The binder covers a patch on a response regulator from the TACK group of archaea, made up of the faces of two helices and the loops beside them. The helices present isoleucine and leucine side chains among charged residues, while the loops contribute a proline, two aspartates and exposed backbone. The binder is a nanobody (VHH). Nothing here has been measured in a binding experiment, and all structures and outcomes come from computational prediction.

Target sequence: MKKHFFRILIIDDSNAMRYLLRQIIDRNDITPYVEDAPNGIIGIEKFIQFKPDLVILDLRMPDIDGLDVLKKMQELNPSSYVIVISSSTAKIDTQDAMKYGACDYIVKPFDRNEIAFKIIKALREKARNDQMKEYITSLNSTIK

Starting nanobody: EVQLVESGGGLVQAGGSLRLSCVASGIIDEADISAWYRQPPGNERDWVATISAKGTNYADSVKGRFTVSRDNAKNTLYLQMNSLEPEDTATYYCWDFKHLIWGQGTLVTVSS

A model of the two together, with the target as the first chain:
């Protein structure tokens, strides 16, 4: 039996936040394949190795600007979906994140149900896009 | 081929100082060597310091003791480490954000 499980990467410098996000993913039976990174550089390394379908990215990290991480990930794989975590005092960062291709954002303080909903929504859109691409590829090989 | 080469590590007594350098070797016009990391024995790689257009930033454990600086003309990143403590014992690495590569590392051992 072949099941496709989505891969989720969490990039956040807070141990508590990484634990919380893992618990939300686990409690909602979203996927068993979760990796996390405590900073931007390790996040980029895991992005390359793990090839996540979805990234949850905190813009506020100590080593590198989270917007620069977002731009790099979109350069490396524009098919990977990114949800950005921001504070209410960083409205301009949220606008820039959406311009750089984030698919959604989560503003602190947040509700656990809101996070779960946004994760599930992003993965459903990713699945639809992947299925559409596979369908188009199949049509091209059938026609010629 | 691009390589990053850290240097300046060694054995030093607690309270002492070391200056680390990181330089790109090979035919590379625009390295972005902007951050120092360290890996203590048996532990994960930890962030130490960053220098960017927005200024400098430091991990709390080294703030006030370490200073990062950069010579763009030489594509060289420096880390001045003062008031060294045994907890600073680690292999120190630099990172090039443009090419997504680490250096080979330079070992710093701080004895009590």
């Amino acid at each position: 039996m072949k099941k496709h499980f989505f891969r989720i990467l969490i990039i956040d410098d807070s141990n508590a936040m990484r634990y919380l996000l893992r618990q939300i993913i686990d409690r909602n039976d979203i996927t068993p394949y979760v990796e996390d990174a405590p900073n931007g550089i390790i996040g980029i390394e895991k992005f390359i190795q793990f090839k996540p379908d979805l990234v949850i990215l905190d813009l506020r990290m100590p080593d590198i600007d989270g917007l620069d991480v977002l731009k790099k990930m979109q350069e490396l794989n524009p098919s990977s979906y990114v949800i950005v975590i921001s504070s209410s005092t960083a409205k301009i960062d949220t606008q820039d994140a959406m311009k750089y291709g984030a698919c959604d954002y989560i503003v602190k303080p947040f509700d656990r149900n809101e996070i779960a909903f946004k994760i599930i929504k992003a993965l459903r859109e990713k699945a639809r896009n992947d299925q559409m691409k596979e369908y188009i590829t199949s049509l091209n090989s059938t026609i010629k | 081929e691009v390589q990053l080469v850290e240097s300046g590590g060694g054995l030093v007594q607690a309270g002492g100082s070391l200056r680390l350098s990181c330089v790109a070797s090979g035919i590379i016009d625009e390295a972005d060597i902007s951050a120092w990391y360290r890996q203590p024995p048996g532990n994960e790689r930890d962030w130490v310091a960053t220098i960017s257009a927005k200024g400098t930033n430091y991990a709390d454990s080294v703030k006030g003791r370490f200073t990062v600086s950069r010579d763009n003309a030489k594509n060289t990143l420096y880390l001045q480490m003062n008031s060294l403590e045994p907890e600073d014992t680690a292999t120190y690495y630099c990172w090039d954000f443009k090419h997504l590569i680490w250096g080979q590392g330079t070992l710093v051992t701080v004895s009590s």

Numbering is sequential along each chain, with no antibody scheme applied. At the start, the binder's framework residues Y37 and W102 rest on target I41 and hydrogen bond to target D63 and E45, respectively, while binder W47 lies against target P62 and D63. CDR2 meets the target loop from P62 to D65, and CDR3 lies across the helices. Each step modifies the template, meaning the best design so far.

Step 1 substitutes A to L at position 31 in CDR1 and L to I at position 100 in CDR3, and the result scores above the starting design. Binder I100 keeps the leucine's contacts with target I44, K72 and L76 and adds I48, so its branching may suit this hydrophobic patch better. Position 31 makes no lasting contact either way. Elsewhere, binder I33 and K54 gain contacts with target D68, and binder W95 reaches target I64. The credit cannot be divided, and both substitutions enter the template.

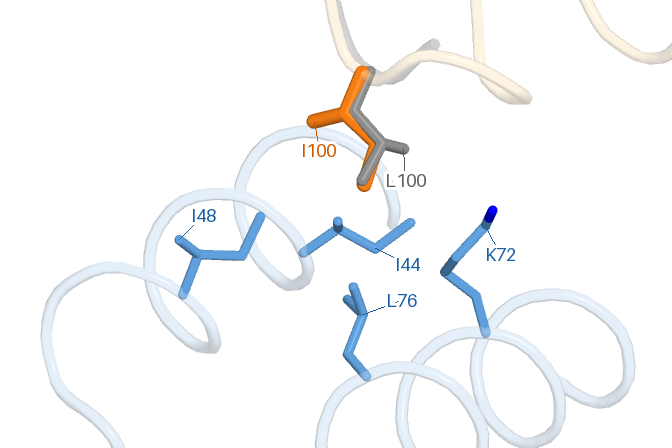
L to I at position 100 beside target I44, I48, K72 and L76, with the old side chain gray, the new one orange and the target's residues blue. Each close-up shows one of several predicted models, with close polar atoms joined by dashes; the description keeps to bonds found in a majority of the models.

Step 2, T to K at position 50 in CDR2 with I to L at position 100, is strongly disfavored by the calculation, which finds no reliable binding mode. Binder T50 lies against target D63 and hydrogen bonds to its backbone, where a long lysine may not fit. Since the starting design accommodates leucine at 100, the lysine is the likelier cause.

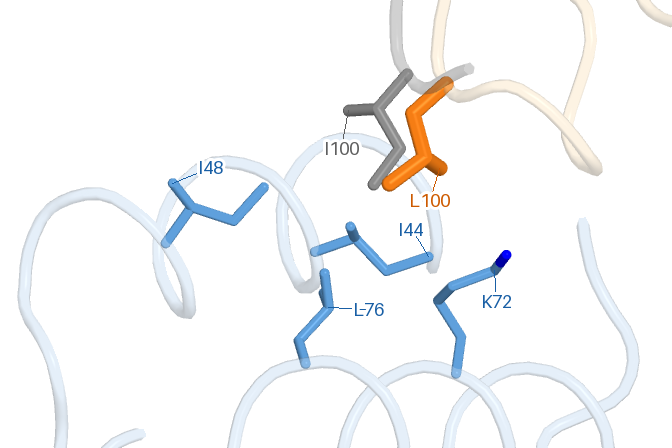
I to L at position 100, with target I44, I48, K72 and L76.

In step 3, I to Y at position 33 in CDR1 and I to W at position 100 sharply reduce predicted binding. The template's isoleucines touch target D68 and the patch around target I48, respectively. Larger rings could crowd either site, but the variant's placement is too uncertain to tell.

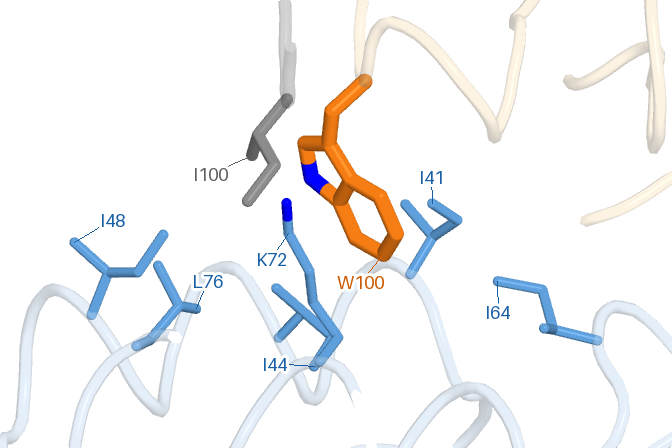
I to W at position 100, among target I41, I44, I48, I64, K72 and L76.

Step 4 pairs I to T at position 33 with F to P at position 97 in CDR3, and scores far below the template. No dependable complex emerges. Binder F97 spans target I44, I64, D68 and K72, so proline would remove a broad contact and constrain the loop, while threonine offers target D68 less surface.

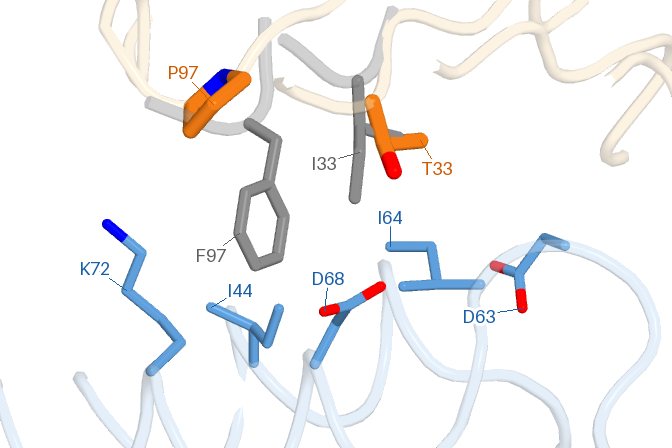
F to P at position 97 and I to T at position 33, overlaid on the template's pose near target I44, I64, D68 and K72.

For step 5, T to N at position 50 and K to R at position 54, both in CDR2, are predicted to be severely damaging. Binder K54 forms salt bridges with target D65 and D68. Arginine keeps the charge and asparagine remains polar, so shape may matter here, although the model cannot place the variant reliably.

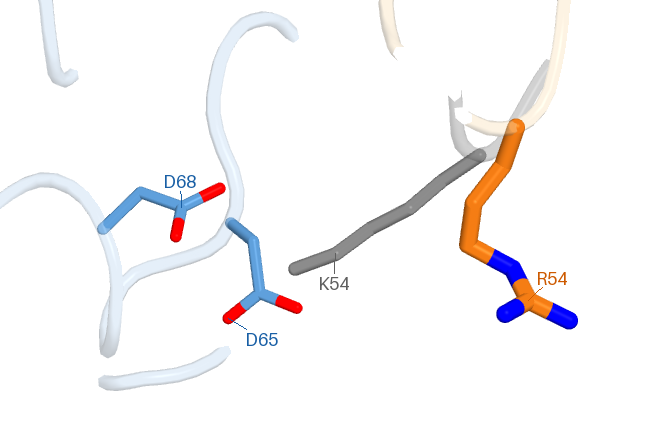
K to R at position 54, with target D65 and D68.

Step 6 changes W to K at position 95 in CDR3 and I to M at position 100, and is expected to reduce affinity greatly. The binding orientation becomes uncertain. Binder W95 covers target I41 and I64, a hydrophobic surface that would poorly accommodate a charge, and flexible methionine may fill the neighboring patch less snugly than isoleucine.

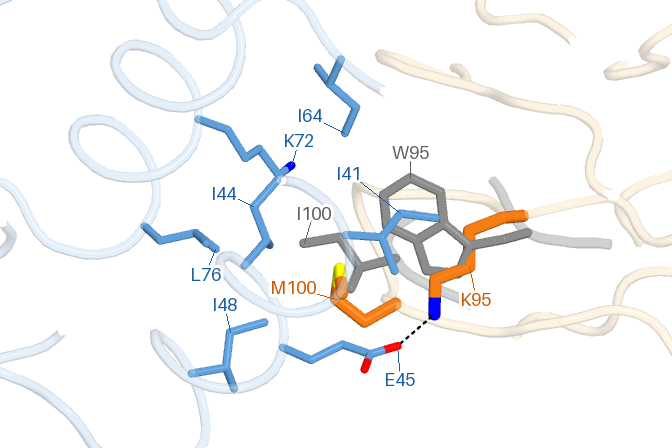
I to M at position 100 and W to K at position 95, with target I41, I44, I48, I64 and L76.

The calculation heavily disfavors step 7, T to Y at position 50 with N to F at position 57 in CDR2, and settles on no clear arrangement. Binder T50 and N57 hydrogen bond to the backbone of target D63 and P62, respectively. Phenylalanine's side chain cannot make such a bond, and both rings may be too bulky.

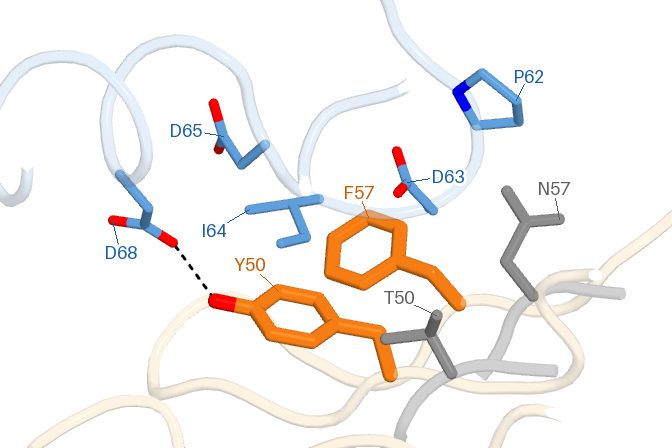
T to Y at position 50 and N to F at position 57, beside target P62, D63, I64 and D65.

With F to G at position 97 and I to D at position 100, step 8 scores well below the template and lacks a trustworthy binding mode. Both original side chains cover target I44 and K72. Glycine presumably leaves a gap, while aspartate brings a charge toward the hydrophobic target residues I48 and L76.

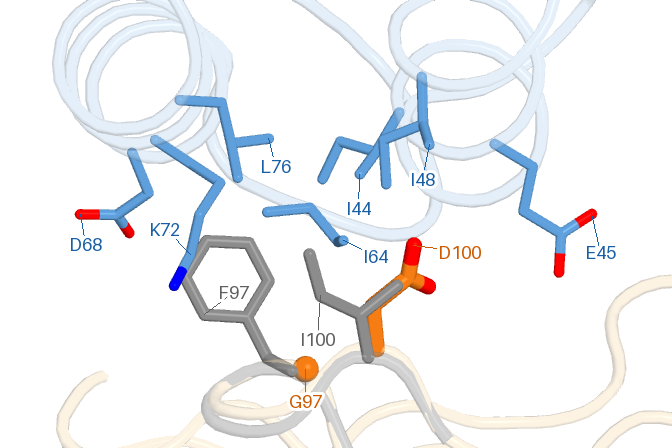
I to D at position 100 and F to G at position 97, superimposed on the template's pose with target I44, I48, K72 and L76.

Step 9 introduces K to L at position 54 and N to G at position 57, and predicted binding is much reduced. Binder L54 only grazes target D65, losing both salt bridges, and binder G57 gives up the hydrogen bond to target P62. These polar links probably help anchor CDR2, though their separate contributions are unknown.

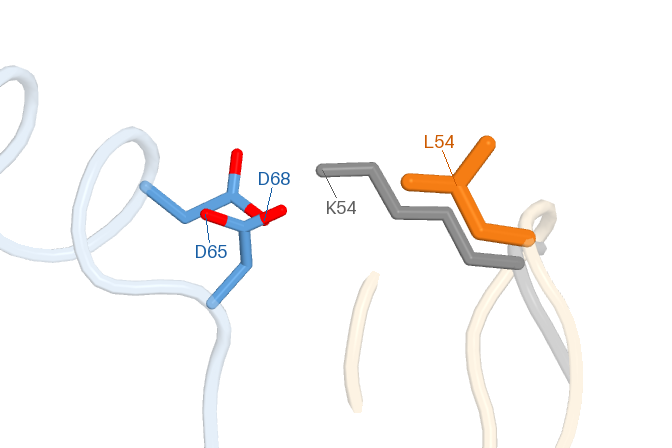
K to L at position 54, next to target D65 and D68.

In step 10, K to W at position 98 in CDR3 and I to M at position 100 are predicted to be highly damaging, leaving the complex poorly defined. Binder K98 only brushes target K72, so it has little contact to lose. Tryptophan may disturb the loop, or methionine, shared with step 6, may fit poorly against target I44 and I48.

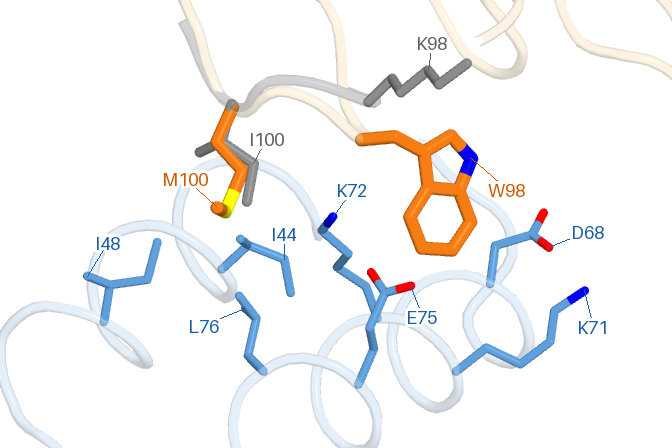
I to M at position 100 and K to W at position 98, with target I44, I48, K72 and L76.

Step 11 combines I to Y at position 33 with F to Q at position 97 and scores below the template. Binder Y33 gains contact with target I64 and hydrogen bonds to target D68 and the backbone of D65. Binder Q97, however, retains only a glancing contact with target K72, and losing the ring plausibly outweighs those gains. That Y33 can be accommodated also points toward the tryptophan as the difficulty in step 3.

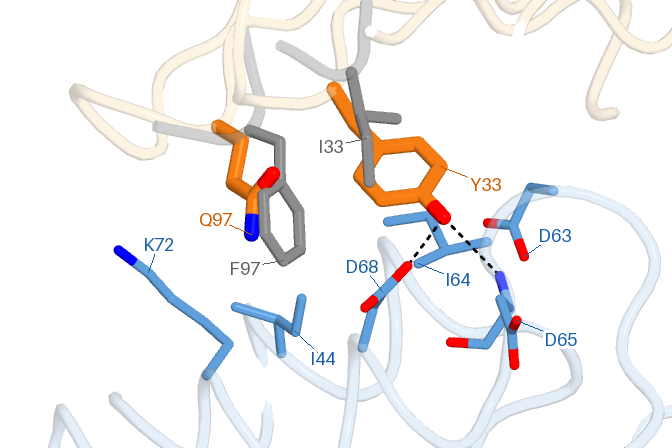
I to Y at position 33 and F to Q at position 97, with target I64, D65, D68 and K72.

A large reduction in affinity is expected from step 12, K to Y at position 54 with W to L at position 95. Tyrosine cannot form the salt bridges to target D65 and D68, and leucine offers target I41 and I64 less surface than tryptophan. Either could explain why no convincing complex forms in the model.

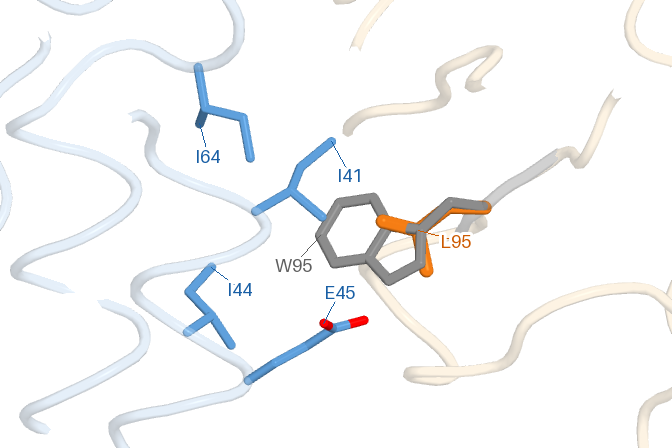
W to L at position 95, laid onto the template's pose beside target I41, I44, E45 and I64.

Step 13, N to K at position 57 with F to Y at position 97, is predicted to be advantageous. Binder K57 keeps the hydrogen bond to the backbone of target P62 and adds one to that of M61, perhaps through its longer reach. Binder Y97 leaves target I44 and I64 but stays against D68 and K72, hydrogen bonding to the backbone of target D68 and, through its own backbone, to target K72. Either substitution could supply the gain, and both join the template.

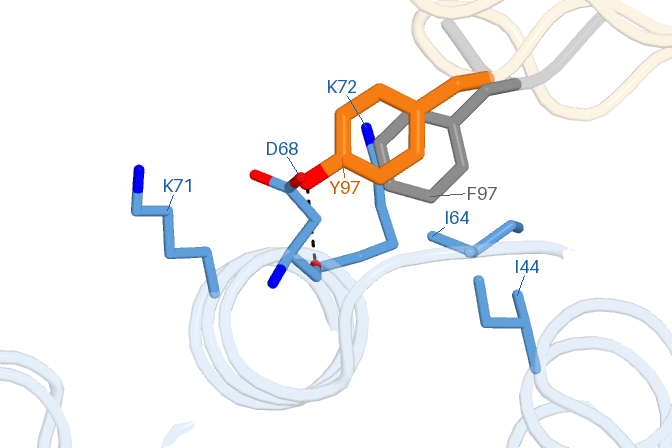
F to Y at position 97, with target I44, I64, D68, K71 and K72.

Step 14 makes T to S at position 50 and Y to A at position 97, and scores far below this template, with no secure placement. Alanine removes the ring lying on target D68 and K72. Serine keeps a hydroxyl but lacks the methyl group that may help seat threonine against target D63.

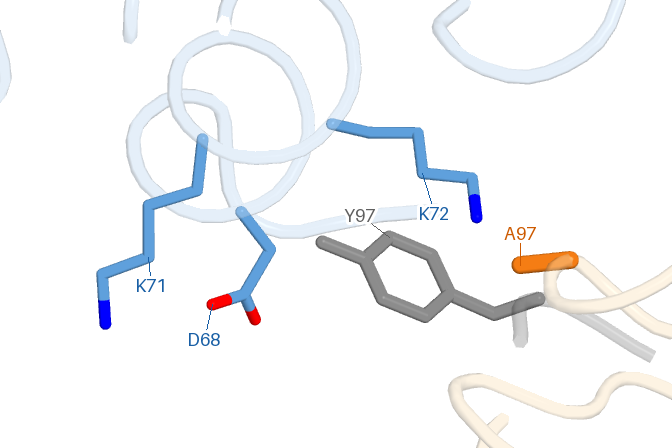
Y to A at position 97, near target D68, K71 and K72.

Predicted binding falls steeply in step 15, with I to L at position 33 and K to E at position 57. Glutamate cannot donate hydrogen bonds to the backbone of target M61 and P62, and it brings negative charge near target D63. That seems more disruptive than exchanging isomers beside target D68, but the model is too uncertain to confirm it.

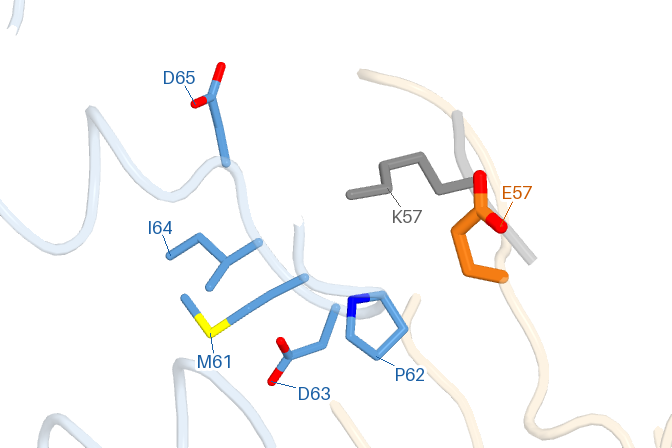
K to E at position 57, alongside target M61, P62, D63, I64 and D65.

Step 16, W to F at position 95 with Y to E at position 97, is strongly disfavored by the calculation and yields no credible orientation. Binder W95 now rests on target I41 and I44, which a smaller ring may cover less well. Glutamate at 97 removes the other ring and could be repelled by target D68.

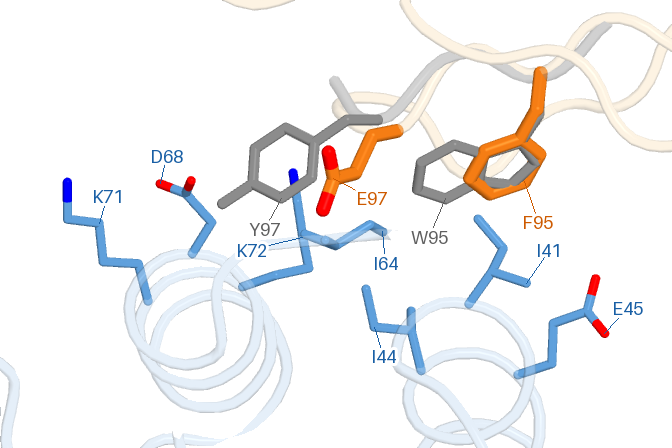
Y to E at position 97 and W to F at position 95, overlaid on the template's pose with target I41, I44, D68 and K72.

In step 17, Y to L at position 97 and K to L at position 98 are expected to reduce affinity. Binder L98 preserves the backbone hydrogen bond that K98 makes to target K72 in this template. Binder L97 still touches target K72 but loses D68 and the tyrosine's hydrogen bonds, suggesting that hydrophobicity alone is insufficient there.

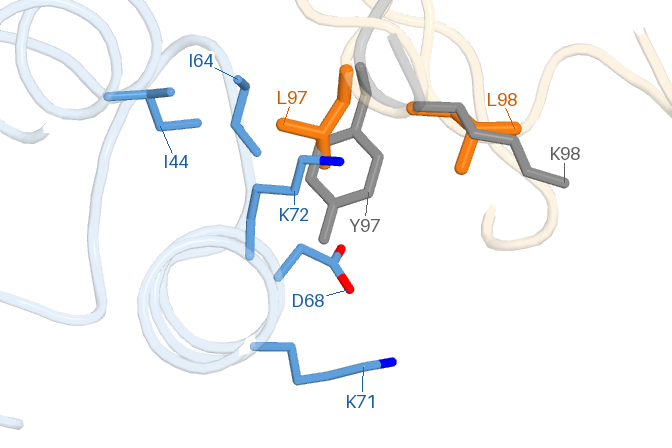
Y to L at position 97 and K to L at position 98, with target D68, K71 and K72.

Step 18 substitutes K to E at position 98 and H to Y at position 99 in CDR3, and predicted binding is improved. Binder E98 keeps the same backbone hydrogen bond to target K72, and position 99 has no persistent contact before or after, so the contacts do not explain the gain. Reversing the charge near target K72 might help, but no salt bridge appears. Both substitutions are retained.

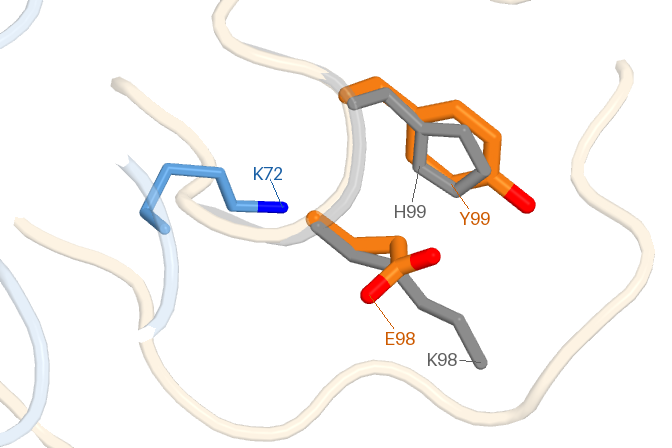
K to E at position 98 and H to Y at position 99, with target K72.

This template is the best design overall, scoring far above the start with a confidently predicted interface. It carries L31, K57, Y97, E98, Y99 and I100.

Final nanobody: EVQLVESGGGLVQAGGSLRLSCVASGIIDELDISAWYRQPPGNERDWVATISAKGTKYADSVKGRFTVSRDNAKNTLYLQMNSLEPEDTATYYCWDYEYIIWGQGTLVTVSS

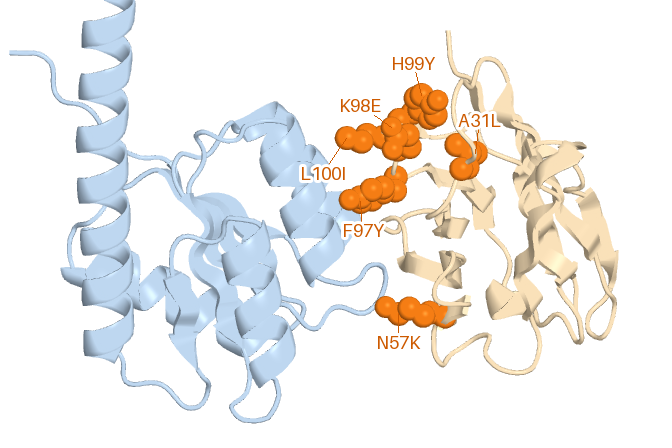
The whole final complex, with the target pale blue, the binder pale orange and side chains that differ from the start shown as orange spheres.

For this target, the predictions favor hydrophobic coverage of the helices, bordered by polar contacts. That means a large aromatic at binder position 95 over target I41, I44 and I64, and a branched aliphatic at 100 against target I44, I48, K72 and L76. Position 97 appears to need an aromatic ring on target D68 and K72, with tyrosine adding a hydrogen-bonding group. In CDR2, the favored designs have compact T50 at the backbone of target D63, K54 between target D65 and D68, and a hydrogen bond donor at 57, with lysine reaching the backbone of target M61 and P62. Binder I33 stays against target D68, and framework Y37, W47 and W102 complete the interface, though those three are never varied.

Because every substitution comes paired with another, these preferences remain inferences. The predictions argue against losing the ring at 97, shrinking or charging 95, placing bulk or charge at 50 or 100, removing the positive charge at 54, and putting an acid at 57 beside the target's aspartate-bearing loop.